# Shaping a nanobody against a bacterial CRM domain

An arginine projects from a helix of the target, a bacterial CRM domain-containing protein, at a site it shares with glutamates, alanines, isoleucines and a tyrosine. The binder is a nanobody modelled against this mixed surface. All structures and outcomes here come from a structure prediction model, and none has been tested experimentally.

Target sequence: MMINSKQRAYLRALANPYEPIIQVGKGSLTPAVKASVSEALEARELIKIRVLKNNDQDVKELASALAASVSADLVQTMGRNFILYRPNSEKPVIELPK

Starting nanobody: EVQLVESGGGLVQAGGSLRLFCAASGFTFRFYGMAWLRQAPGKRREWVATITATGSTKYADSVKDRFTISRDNAKNTVSLQMNSLKPEDTAIYFCARKRPQYPDRRESGFDYWGQGTQVTVSS

Predicted starting complex, target first:
């Protein structure tokens, strides 16, 4: 699913008060990390992820790669945090503006 | 299969304390908010407390400062510490899994429930 700029702004505002639910440290995009992110997206649709300080990869590059690997939209990168969106495969809950 | 099993209910005198436990299985517990609700005889089920996946808590006004919800992600458990109990706290207490993006005060905000545990507070 591709989101437009209006939908991205909506999701960014919705996720603003979120706390990170997944932390990514050294090793970055292991199969275990990808599986955890996919499970979290299926459960919650919109999640905040934190890149730990012991990870020296560029946060925007990591966020983009992870988003692609789990078929999610990268909503925002902010410092060492980023936000991913993927609607639930069966019963999406978040209604995006048109 | 999602399962929520409550325990720790019983009979207690007013002013006393009880601790309820809820054992969760069949889902990735750390990704879900959890809640306690209760149903007194002849009344609708009412929300008591919620703990988010990251540990933030909210309480109904009627139990605020007397009840504490907590979670242990290593053991997949939610607990409710109930202090300064009143006869009005007598109810069946249910553990529930929170639906993300839904309000805490409505039953539609929860998708799985335990069978409940009875708490009886005598005067």

Residues are numbered sequentially along each chain, not by an antibody scheme, which makes the arginine R44. Initially the binder's CDR1 loop lies against target I21, I22 and the helix bearing R44. CDR2 touches target E19, and CDR3 reaches target Y18, R44, V93 and I94. Each variant is made from the best design so far.

## 1. Q101I

Binder Q101, in CDR3, hydrogen-bonds to target Y18 and rests against V93 and I94. With isoleucine in its place, the variant underperforms in silico, and the starting design is retained. The model cannot place this nanobody reliably, so its contacts are unknown. One possibility is that the site disfavors a wholly nonpolar side chain.

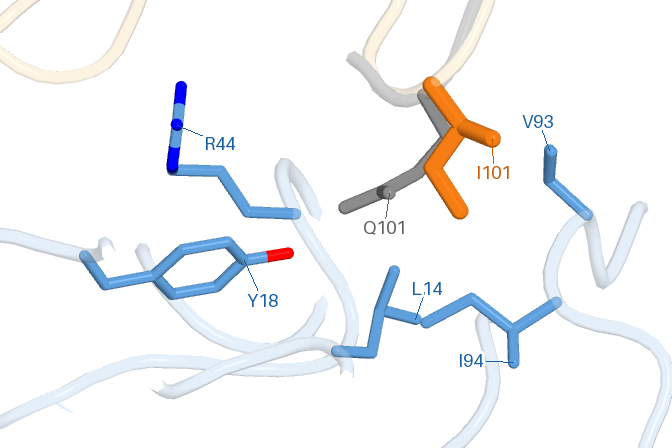
Q101I is overlaid on the earlier design's pose near target Y18, V93 and I94, with the old side chain gray, the new one orange and target residues blue. Each close-up shows one of several predicted models, with close polar atoms joined by dashes; a bond that most other predictions lack is treated as absent in the text.

## 2. G33D

Binder G33, in CDR1, only grazes target R44. Changing it to aspartate makes the modelled interaction much stronger, and the mutation is carried forward. D33 forms a salt bridge with R44. The gain probably comes from offering the positive guanidinium group a negative partner where glycine has no side chain at all.

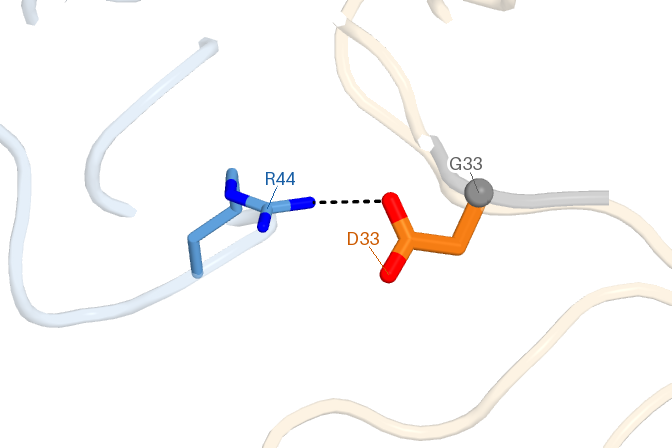
G33D is shown beside target R44.

## 3. Y32F

This mutation removes the hydroxyl from binder Y32, a CDR1 residue lying against target A43. The predicted effect is negative, so tyrosine stays. Phenylalanine still touches A43, and binder Q101 even gains a hydrogen bond to the backbone of target R44. These contacts do not explain the decline.

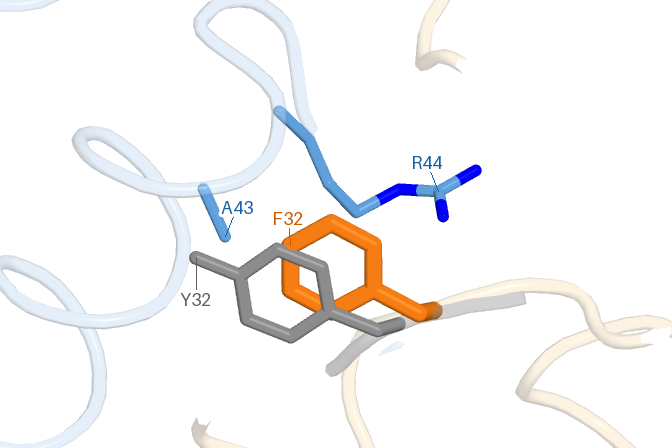
Y32F is shown with target A43 and R44.

## 4. F31K

Lysine replaces binder F31, a CDR1 residue that nestles among target I21, I22, S36, E39 and A40 while its backbone hydrogen-bonds to R44. The change is predicted to be strongly deleterious and is dropped. No dependable arrangement of the complex emerges. A flexible, charged chain is probably a poor substitute for a broad ring on this largely nonpolar patch, even with E39 nearby.

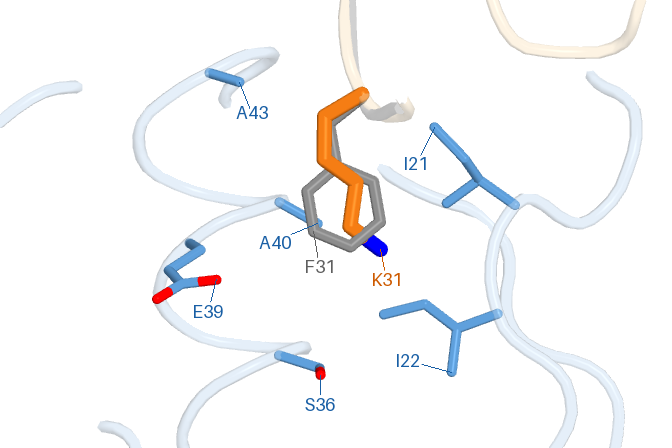
F31K is overlaid on the earlier design's pose among target I21, I22, S36, E39 and A40.

## 5. A53G

Binder A53, in CDR2, lightly brushes target I21 and R44. Trimming it to glycine is computed to be highly unfavorable, and alanine is kept. G53 has no lasting contact with the target, and binder F31 loses its packing against I21. The methyl group may support the neighboring ring, or glycine may make the loop too mobile.

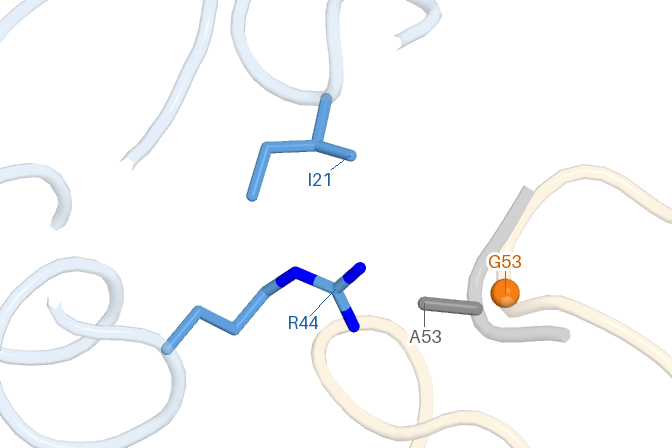
A53G is shown near target I21 and R44.

## 6. P100G

Glycine replaces binder P100, a CDR3 residue that skims target A43, R44 and V93. This variant outperforms its parent in silico and becomes the best design so far.

G100 makes the same faint contacts, but its neighbors change. Binder R99 now leans on target V93, while binder Q101 gives up target I94, packs against Y18 and hydrogen-bonds to the R44 backbone. Glycine allows backbone angles that other residues resist, which may let the loop settle differently.

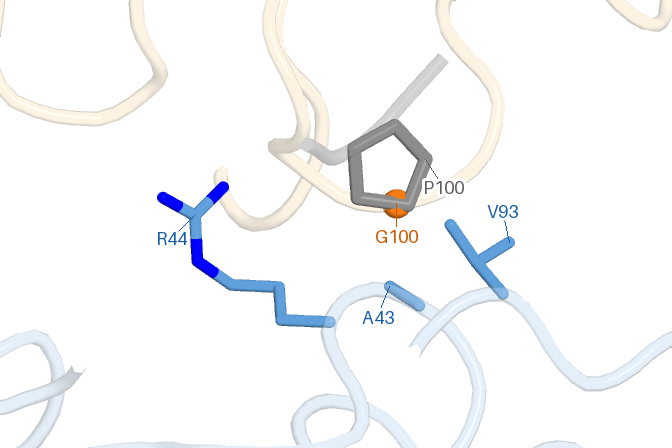
P100G is shown with target A43, R44 and V93.

## 7. Q101F

Binder Q101 now lies against target Y18 and R44, with hydrogen bonds to the R44 side chain and the backbones of R44 and L46. When it becomes phenylalanine, the modelled interaction gets much weaker, so glutamine remains. The ring touches target L14, Y18, R44, L46 and I94 but makes none of those bonds. It may cover polar groups without giving them a partner, a cost that broader packing does not repay.

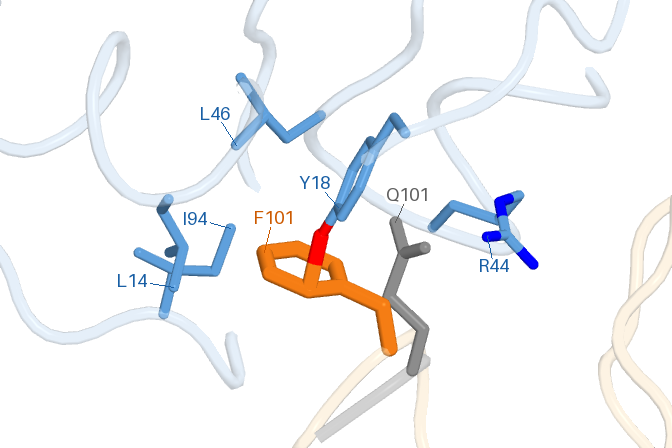
Q101F is shown among target L14, Y18, R44, L46 and I94.

## 8. R99G

Binder R99, which rests on target V93 from CDR3, is reduced to glycine. The variant underperforms by a wide margin in silico and is set aside. Position 99 loses its hold on the target, and binder Q101 loses its hydrogen bond to the backbone of target L46. Arginine therefore seems both to supply packing and to help position the loop.

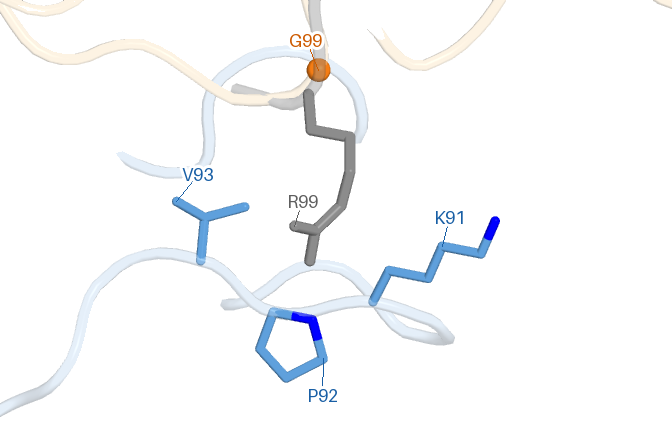
R99G is shown beside target K91, P92 and V93.

## 9. F31Y and Q101K

Tyrosine replaces binder F31 on the patch around target I21 and I22, and lysine replaces binder Q101, the hydrogen-bonding partner of target R44 and L46. The predicted effect is strongly negative, and neither mutation is kept.

Y31 retains the backbone bond to R44 but no longer touches target I22 or S36. K101 lies against target Y18, loses glutamine's hydrogen bonds and brings a positive charge close to R44. Both poorer packing and repulsion are plausible causes, and this variant cannot separate them.

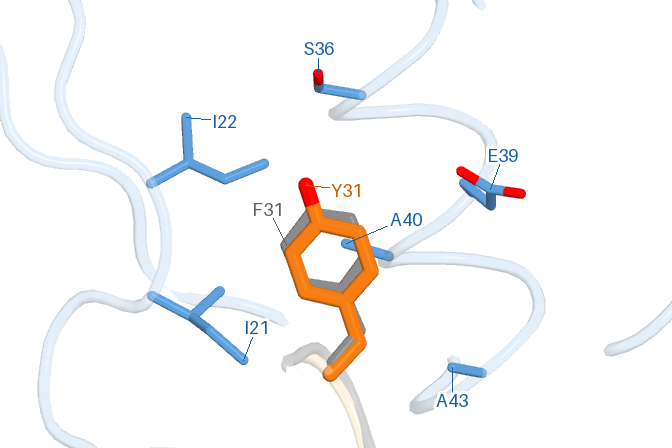
F31Y is shown among target I21, I22, S36, E39 and A40.

## 10. K98L and Q101I

Two binder CDR3 residues become aliphatic: K98, which has no persistent target contact, and Q101, which engages target Y18, R44 and L46. Together the mutations are computed to be very unfavorable, and both are discarded. L98 stays clear of the target, I101 touches target R44 and I94 without hydrogen bonds, and binder R99 slips off target V93. The nonpolar residue at 101 is a likely contributor, though an indirect effect of K98L remains possible.

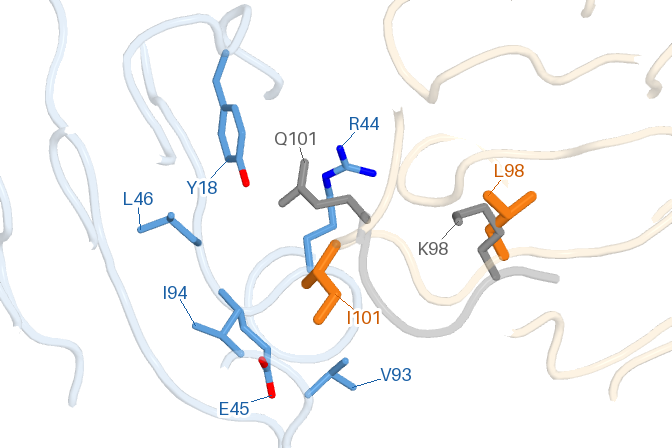
Q101I and K98L are shown with target Y18, R44, L46, V93 and I94.

## 11. Q101I

Here isoleucine alone replaces binder Q101 and its hydrogen bonds to target R44 and L46, in a design that now carries D33 and G100. The modelled interaction weakens sharply, and glutamine is retained. I101 still meets target Y18 and R44, but only through packing. K98L is thus unnecessary for a large predicted loss, which suggests that isoleucine itself suits this partly polar site badly.

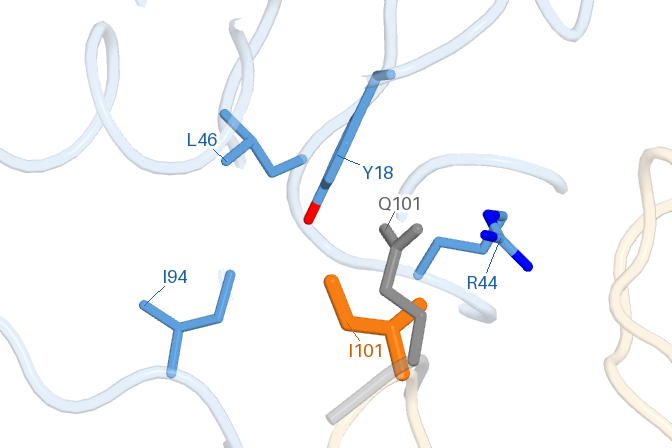
Q101I is shown with target Y18, R44, L46 and I94.

## 12. Y32F and D33W

Binder Y32, against target A43, becomes phenylalanine, and binder D33, paired with target R44, becomes tryptophan. The combination is predicted to be severely deleterious and is not adopted.

F32 now touches R44, W33 lies against target E19, and the salt bridge is gone. Binder T54 and R99 also lose their packing on target E19 and V93, respectively. Exchanging a small anion for a bulky ring probably disturbs the interface, although Y32F, unfavorable alone in variant 3, may share the blame.

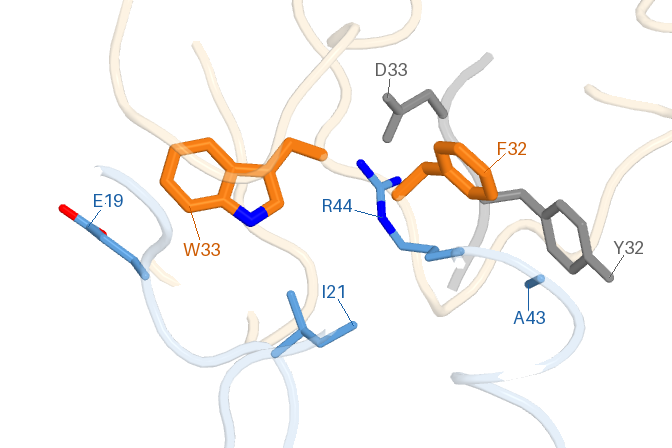
Y32F and D33W are shown with target E19, I21, A43 and R44.

## 13. T28S and Y102S

Serine replaces both binder T28, which hydrogen-bonds to target E39 from CDR1, and binder Y102, which rests on target V93 from CDR3. The pair is predicted to be beneficial, and both mutations join the best design so far.

S28 keeps the hydrogen bond and adds packing against E39, whereas S102 only grazes V93. Binder R99 also comes near the like-charged target K91. Smaller side chains may allow a better fit, but neither mutation can be credited separately.

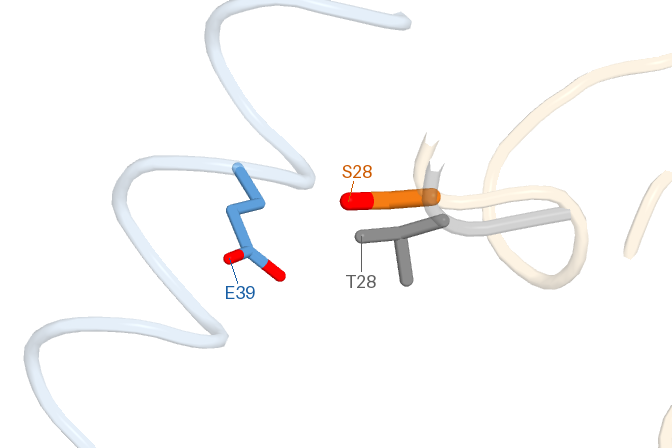
T28S is shown beside target E39.

## 14. K98R

Binder K98, still without a regular partner on the target, becomes arginine. The mutation is predicted to be neutral, and lysine stays. R98 makes no sustained contact either, so little change is reasonable for a substitution that preserves charge away from the interface.

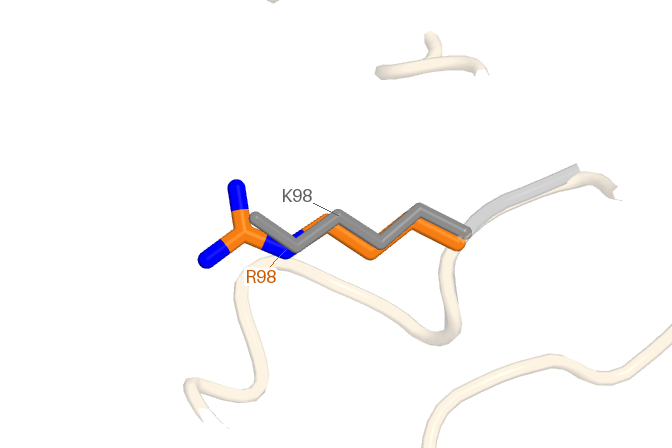
K98R is shown with no target residue close enough to draw.

## 15. Q101T

Threonine replaces binder Q101, which now packs against and hydrogen-bonds to target Y18 and R44, and also bonds to the backbones of R44 and L46. In silico the variant performs about as well as its parent, which remains the best design so far.

T101 keeps only the packing against R44. The contacts do not explain this tolerance, but it suggests that glutamine's hydrogen bonds are dispensable in this design. A small polar side chain may leave the target's polar groups accessible to water.

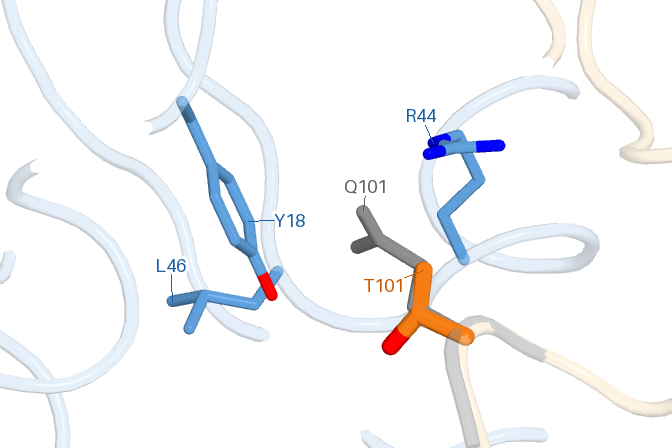
Q101T is shown with target Y18, R44 and L46.

## 16. G100S

Binder G100, in faint contact with target A43 and V93, becomes serine. The modelled interaction gets weaker, so glycine is kept. S100 hydrogen-bonds to the backbone of target R44 and packs against V93, while binder R99 loses its own contact with V93. Since proline and serine both trail glycine, backbone freedom or lack of bulk probably matters more here than direct contacts.

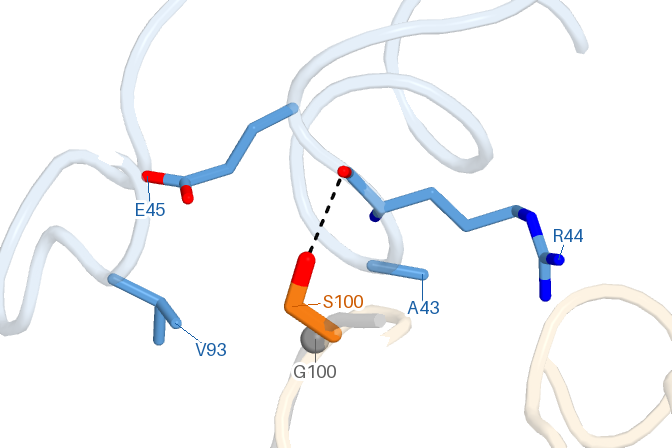
G100S is shown with target A43, R44, E45 and V93.

## 17. Q101I

With S28 and S102 now present, isoleucine again replaces binder Q101 and its bonds to target Y18, R44 and L46. The change is computed to be unfavorable and is left out. I101 touches target R44 and I94, and binder R99 no longer sits close to target K91, though any relief of repulsion appears insufficient. Threonine loses the same hydrogen bonds without a clear penalty, so isoleucine's greater bulk and nonpolar character are the likelier cause.

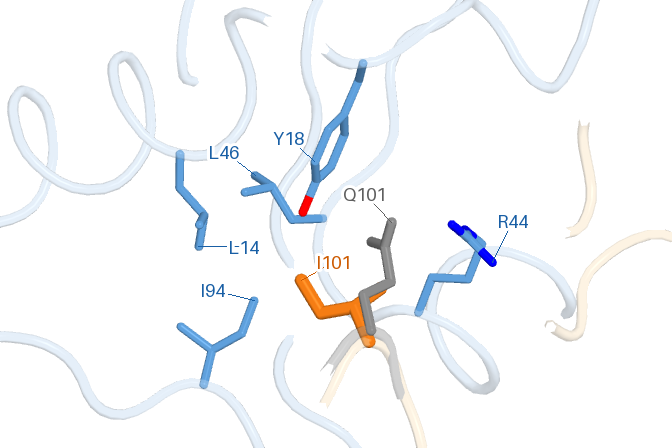
Q101I is shown among target L14, Y18, R44, L46 and I94.

## The final design and what the target favors

The best design overall is variant 13, which carries T28S, G33D, P100G and Y102S. It far outperforms the starting nanobody in silico, and its interface is predicted with confidence.

Final sequence: EVQLVESGGGLVQAGGSLRLFCAASGFSFRFYDMAWLRQAPGKRREWVATITATGSTKYADSVKDRFTISRDNAKNTVSLQMNSLKPEDTAIYFCARKRGQSPDRRESGFDYWGQGTQVTVSS

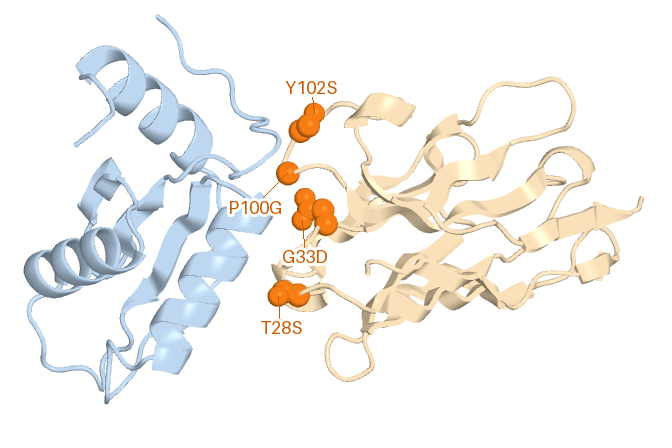
The final complex is shown with the target pale blue, the binder pale orange and the side chains that differ from the start as orange spheres.

The predictions favor a binder built around target R44, which receives a salt bridge from binder D33 and hydrogen bonds from binder Q101 and the F31 backbone. Aspartate at 33 gives the largest predicted gain. Binder position 31 favors phenylalanine for the patch around target I21 and I22, and position 32 favors tyrosine against target A43. Binder position 101 suits an uncharged polar residue, with glutamine making the richer hydrogen bonds and threonine faring similarly in the one design tested.

Around this core, binder S28 and T54 hydrogen-bond to target E39 and E19, respectively, and binder R99 rests on target V93. The predictions also favor alanine at binder position 53 and glycine at 100, probably for their influence on neighboring residues. Serines at 28 and 102 are supported only as a pair.

The changes to avoid in the binder, according to the predictions, are lysine at 31, phenylalanine at 32, glycine at 53 or 99, proline or serine at 100, and bulky nonpolar residues at 101. Placing a positive charge beside target R44 or replacing its acidic partner with a large ring also looks unfavorable, although each is seen only alongside another mutation.